Side-chain swaps in a minibinder against a phage connector protein

The target was the phage gp6-like head-tail connector protein from Actinomycetes.

Target sequence: MVTGQDVADFLGQGDDEQLVALAGQSVTIITAMARSYTRGNGFDDFGANDEIAAVITAATARLVANPEQLRVTIGGVQTDGFQGWTLAELFVLNRYRARIR

Starting binder sequence: DELSEEEIDAIMERLRKIGRKIIKKAAKSGSRSSIAKALESFLQIAAEVIKNNGIDYEAVEDRIDELIEKFMEQLRRALDDDDDDN

This is the structural model for those sequences.
Amino acid sequence: MVTGQDVADFLGQGDDEQLVALAGQSVTIITAMARSYTRGNGFDDFGANDEIAAVITAATARLVANPEQLRVTIGGVQTDGFQGWTLAELFVLNRYRARIR
Amino acid sequence: DELSEEEIDAIMERLRKIGRKIIKKAAKSGSRSSIAKALESFLQIAAEVIKNNGIDYEAVEDRIDELIEKFMEQLRRALDDDDDDN
């Protein structure tokens, strides 16, 4: 599973314990969104595969790097605060999206 | 406003070459966290190139899928190569 430590390390701020804790709360939300988007594809009992984990890490890092948007997202579920997946992130997530037919 | 299939092919080739350079950098670092960093670097460049050339993502989705699959296969091999380079 992607952790707050993983996100903080990605940002080069792995020694910032407050950031690690904040990222840990945010990463849970982003992981759930990724799991929902892929309908569980690419996830197993140990969490996301390394492709999706990289996306979760980057998306969480983007969220916590913007404290005002992060505060909005933590205070309530808000798509405007998170603003959705970037094109780069969709390149990976769409590989795991099941067709509805 | 539209690119030919040949121009799109050239762009995909360029991305493949960029991907190989990113993999070489990641292999030098030898860090296990390198997968996330290397993949994100590649994805950001690919997304920027697609956006800057006005390419419709749906038109190249299959090519991008193959590009990422091959990139990840090569990246994993490069980072897990203890027996390959005796």

Every structure and outcome below is a computed prediction, and none has been tested experimentally.

The first design combined D65->L and E69->L in the binder's third helix. Predicted affinity fell far below that of the starting binder. D65 had formed a salt bridge and a backbone hydrogen bond with target R95, which E69 only grazed. Leucine offers neither charge nor side-chain hydrogen bonding, and the variant could not be placed reliably on the target. Losing D65 was the likelier cause, though the pair could not establish that.

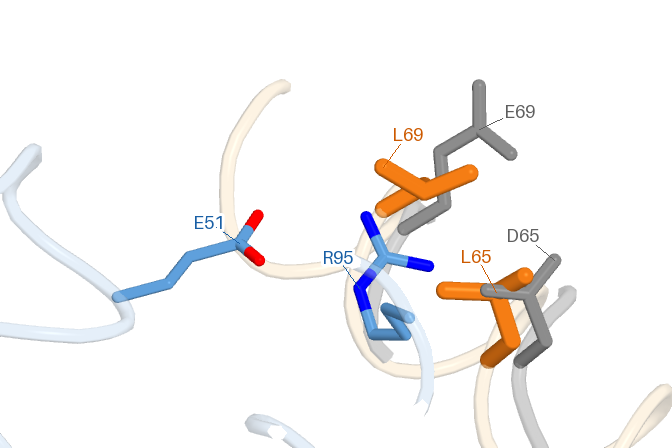
D65->L and E69->L overlaid on the earlier pose near target E51 and R95, with old side chains gray, new ones orange and target residues blue. Each close-up shows one of several predicted models, with close polar atoms joined by dashes; only those that persist from model to model count as bonds in the text.

Introducing K37->I in the second helix together with E69->L sharply lowered predicted affinity. Binder K37 had rested against target F10, and the variant had no dependable binding pose. A short, branched isoleucine may be a poor substitute for lysine's long, flexible chain, but E69->L could also have been responsible.

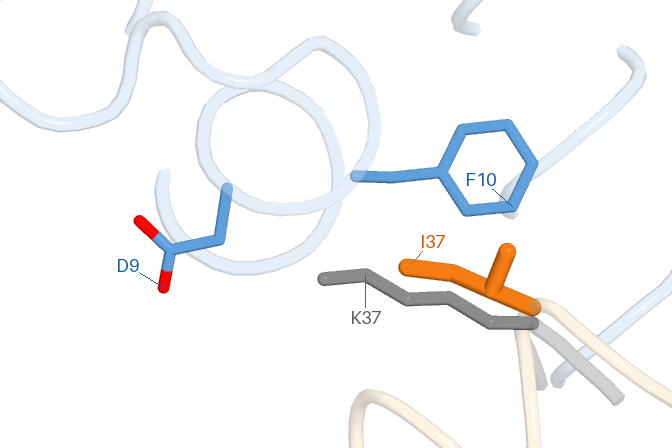
K37->I overlaid on the earlier pose near target D9 and F10.

The model estimated that I64->P greatly diminished binding. I64 had packed against target F91 from the third helix, and with proline no convincing complex emerged. Proline lacks the backbone hydrogen donor a helix needs, so it probably distorted the helix as well as removing a hydrophobic contact.

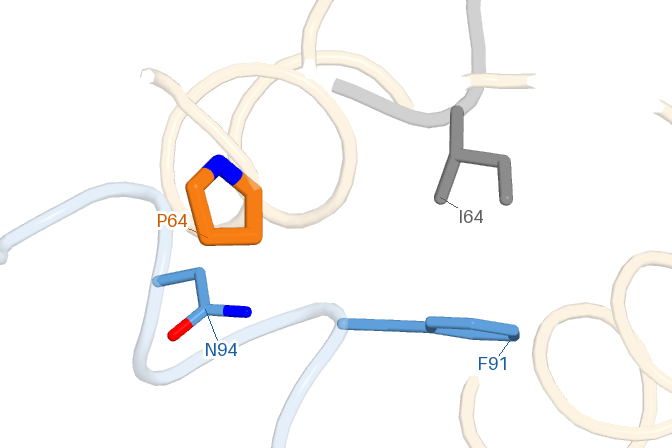
I64->P overlaid on the earlier pose near target F91 and N94.

The I35->K variant was predicted to bind more strongly than the starting binder. Early in the second helix, I35 had lain against target D50 with nothing to offer its negative charge. Lysine kept that packing and added a salt bridge, the likely source of the gain, while binder A36 picked up contact with target F10. This became the best design so far.

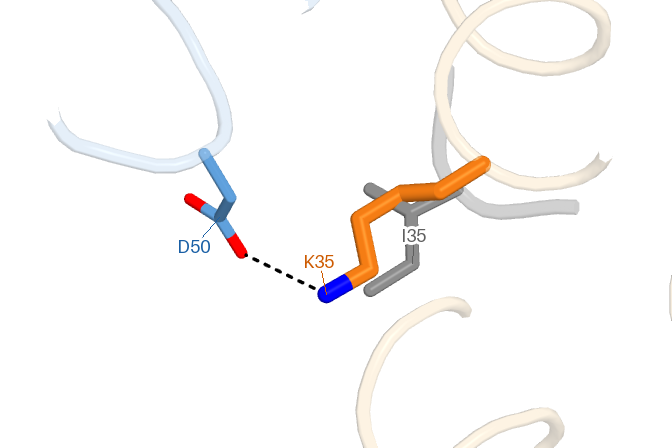
I35->K beside target D50.

For Y57->L with I64->Y, the prediction was a steep decline from the best design so far. Both third-helix residues had packed on target F91, and the variant found no reliable pose. Tyrosine may have been too bulky for position 64, although the two swaps were not separated here.

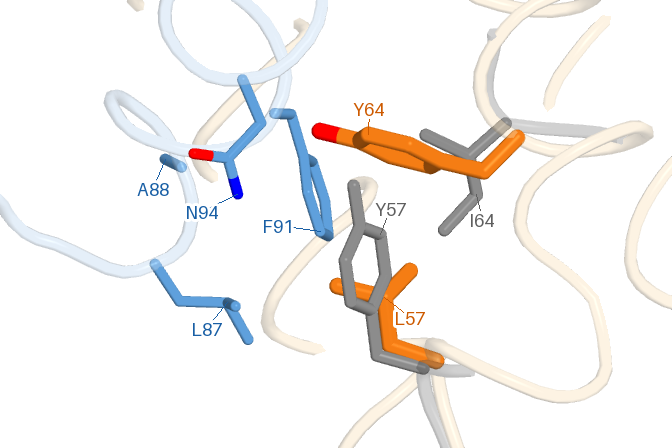
Y57->L and I64->Y overlaid on the earlier pose near target L87, A88, F91 and N94.

Putting D62->Q into the third helix lowered predicted affinity. D62 had only brushed target R99, in a loop, and glutamine made no lasting contact. Even a marginal acidic residue may help by attracting a nearby arginine, which a neutral amide cannot do as well.

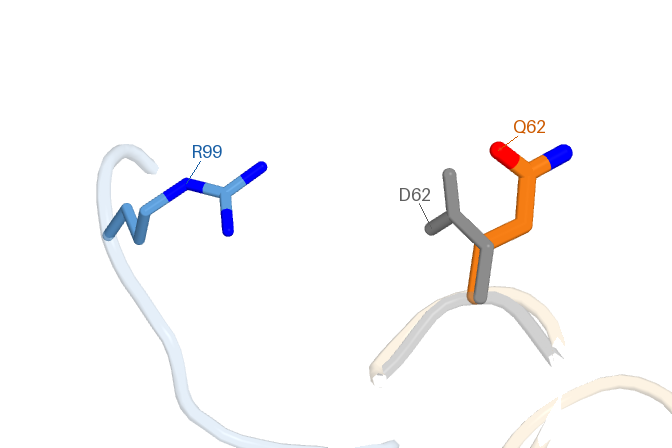
D62->Q near target R99.

By the model's estimate, R32->K with I50->V boosted binding. Binder position 32, in a loop, had no consistent target contact with either side chain. In the second helix, I50 had by now been only skimming target F91, whereas valine packed against it. The smaller side chain may have let the helix settle closer, but neither swap was tested alone. Both were carried forward.

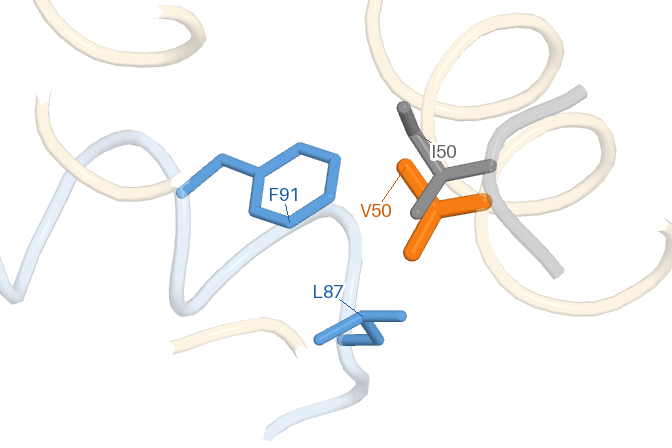
I50->V near target L87 and F91.

With D65->V alone, the binder was expected to bind far less strongly than the best design so far. Valine could not reproduce the salt bridge to target R95, and no trustworthy pose remained. It is also a poor helix former, but the similar result in the leucine-containing design suggested that the missing charge mattered.

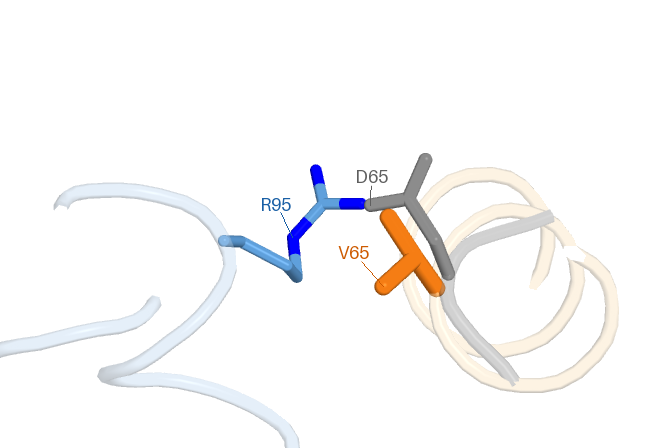
D65->V overlaid on the earlier pose near target R95.

The pair S33->R and K37->L brought a large decline in predicted affinity. S33, in the loop before the second helix, had packed on target F10. Arginine gave that up and only grazed target D6 and D9, forming no salt bridge with either. Leucine still packed on F10, so the contacts pointed toward position 33 without proving it responsible.

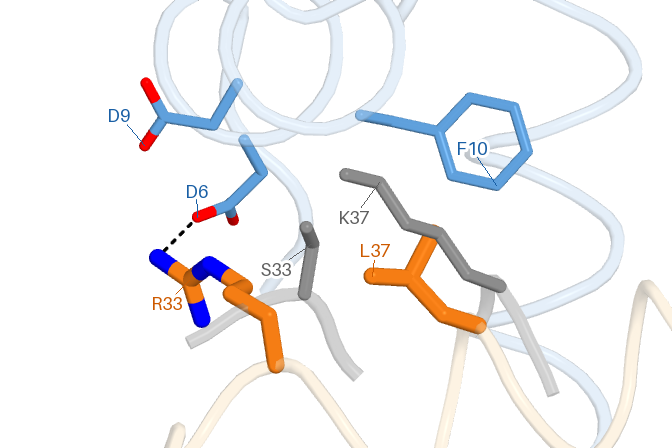
S33->R and K37->L near target D6, D9 and F10.

Introducing S33->N and A36->Q also cut predicted affinity heavily. Asparagine lost contact with the target, and glutamine retained target A54 but not F10. The disruption spread: binder K35 lost its packing and salt bridge with D50, and K37 left F10. Larger polar side chains may have pushed this end of the helix away from the target.

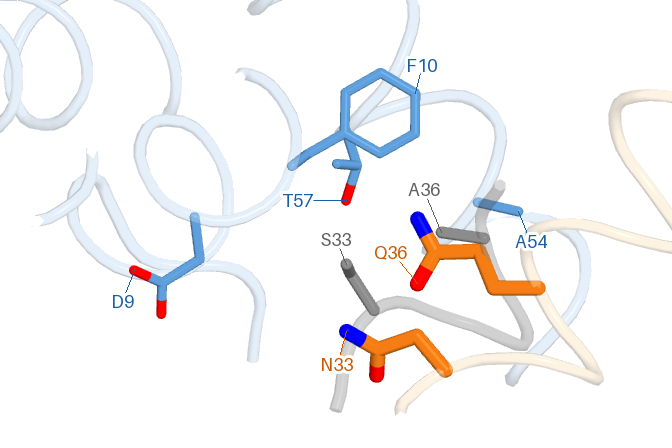
S33->N and A36->Q near target D9, F10, A54 and T57.

The model estimated that E69->D left binding about the same. Where glutamate had scarcely reached target R95, aspartate formed a salt bridge with it, but also sat close to the negatively charged target E51. Attraction and repulsion may have cancelled, and the swap was not kept.

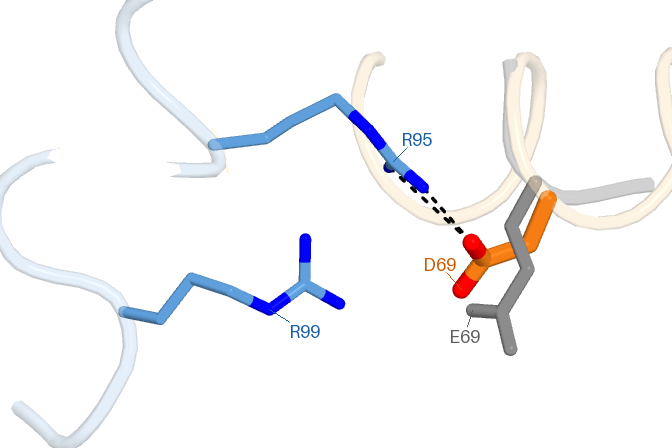
E69->D near target R95 and R99.

The M72->D variant was predicted to bind much more weakly than the best design so far. From the third helix, M72 had packed on target E51, and the variant could not be docked with confidence. Aspartate presumably removed that packing while placing a negative charge beside the target's acidic D50 and E51.

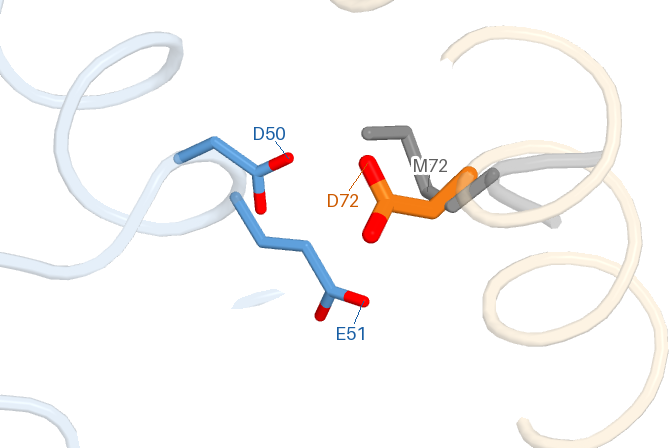
M72->D overlaid on the earlier pose near target D50 and E51.

For S33->M with A36->P, predicted affinity improved on the best design so far. Methionine kept serine's contact with target F10 and extended to D9, while proline preserved alanine's packing on F10 and A54. Nonpolar side chains plausibly suited this patch better than the polar ones tried earlier. Unlike position 64, position 36 lies near the start of a helix, where proline is often tolerated. The credit could not be divided, and both swaps were carried forward.

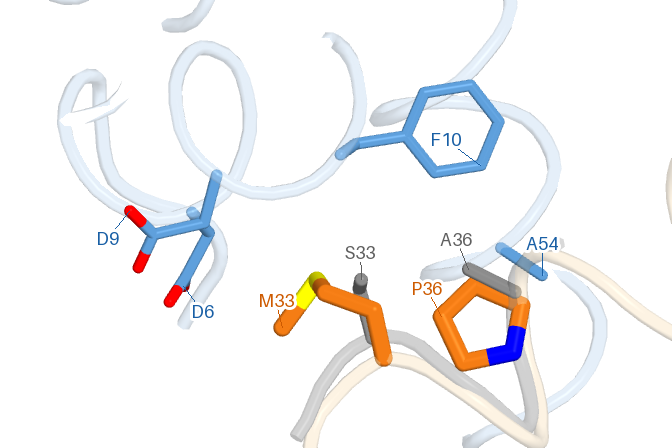
S33->M and A36->P near target D6, D9, F10 and A54.

Introducing K37->R and E69->R kept predicted affinity roughly level. R37 still packed on target F10 and added hydrogen bonding to the backbone of D9 and F10. However, R69 brought positive charge close to target R95, and binder D65 lost its backbone hydrogen bond with that residue. A gain at one site may have offset a loss at the other, and neither swap was retained.

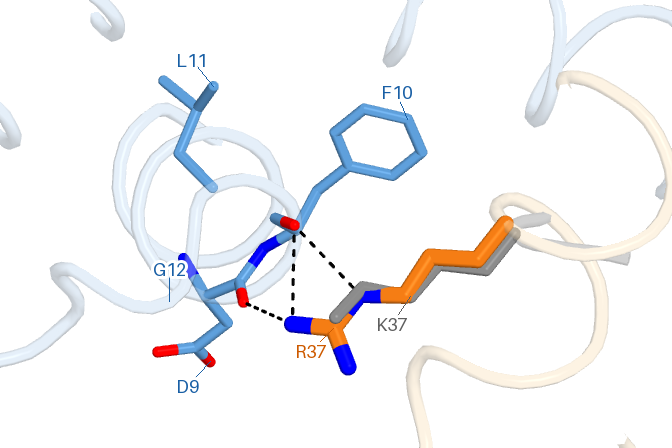
K37->R near target D9, F10, L11 and G12.

The model found that Q44->E made little difference to binding. This second-helix position only skimmed target A88 with either side chain, and alanine offers no partner for a new charge. Binder I68 gained packing on target F91 without evident benefit, and the swap was set aside.

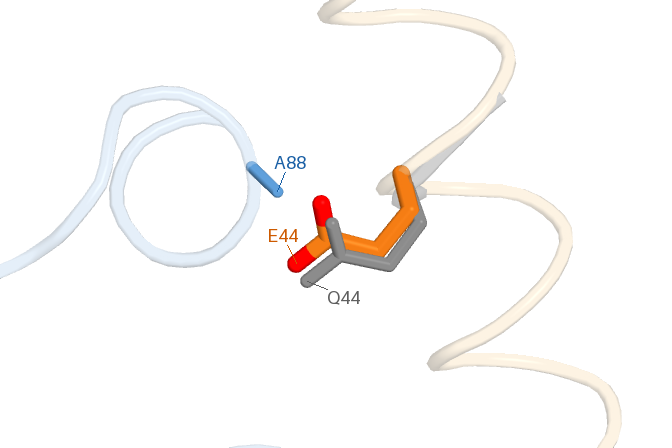
Q44->E near target A88.

The Q74->K variant was expected to bind about as strongly as the best design so far. Neither side chain at this third-helix position made sustained contact with the target, which probably explains the indifference. Q74 stayed.

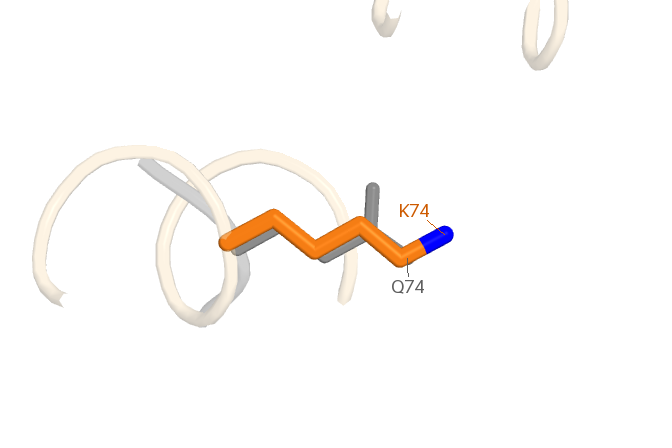
Q74->K, with no target residue close enough to be drawn.

For E40->Y with Y57->L, the prediction showed no real departure from the best design so far. In the second helix, tyrosine kept glutamate's packing on target F10 and A58, and added packing and a hydrogen bond with E89. Binder M33 also reached target D6, and I68 reached F91. L57 held on to target L87 but lost F91 and the hydrogen bond to N94, so gains and losses may have balanced. The tolerance of Y57->L here cast suspicion on I64->Y in the earlier pairing. Neither swap was kept.

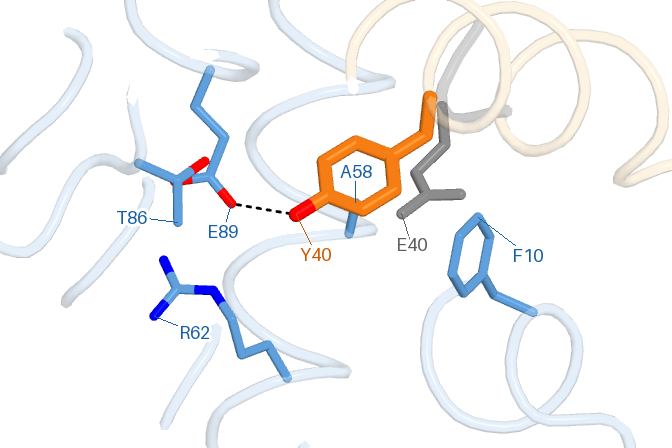
E40->Y near target F10, A58, R62, T86 and E89.

The best design overall carried R32->K, S33->M, I35->K, A36->P and I50->V. It was predicted to bind far better than the starting binder, with a confidently modelled interface.

Final binder sequence: DELSEEEIDAIMERLRKIGRKIIKKAAKSGSKMSKPKALESFLQIAAEVVKNNGIDYEAVEDRIDELIEKFMEQLRRALDDDDDDN

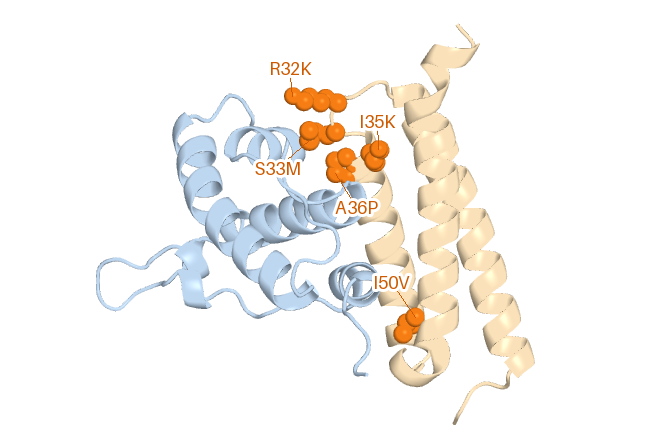
The final complex, with the target pale blue, the binder pale orange and side chains that differ from the start as orange spheres.

On this target, the predictions favored nonpolar packing at two patches. Around target F91, L87, A88 and V92, the binder used L43, A46, A47, V50, Y57 and I64, with Y57 also hydrogen bonding to N94. Around target F10, A54 and A58, it used M33, a compact P36, L39 and the long side chains of K37 and E40.

Elsewhere, the predictions favored complementary charges. Binder K35 and R76 met the target's acidic D50 and E51, with uncharged M72 packing alongside. Binder D65 paired with target R95, on which I68 also packed, and position 62 did better acidic than neutral near R99.

They argued against a nonpolar residue at binder position 65, an acid at 72 and proline at 64. Less certainly, because the swaps came in pairs, they disfavored tyrosine at 64, larger polar side chains at 33 and 36, and leucine at 69 or branched hydrophobic residues at 37. New contacts brought no predicted benefit when accompanied by repulsion or lost contacts elsewhere.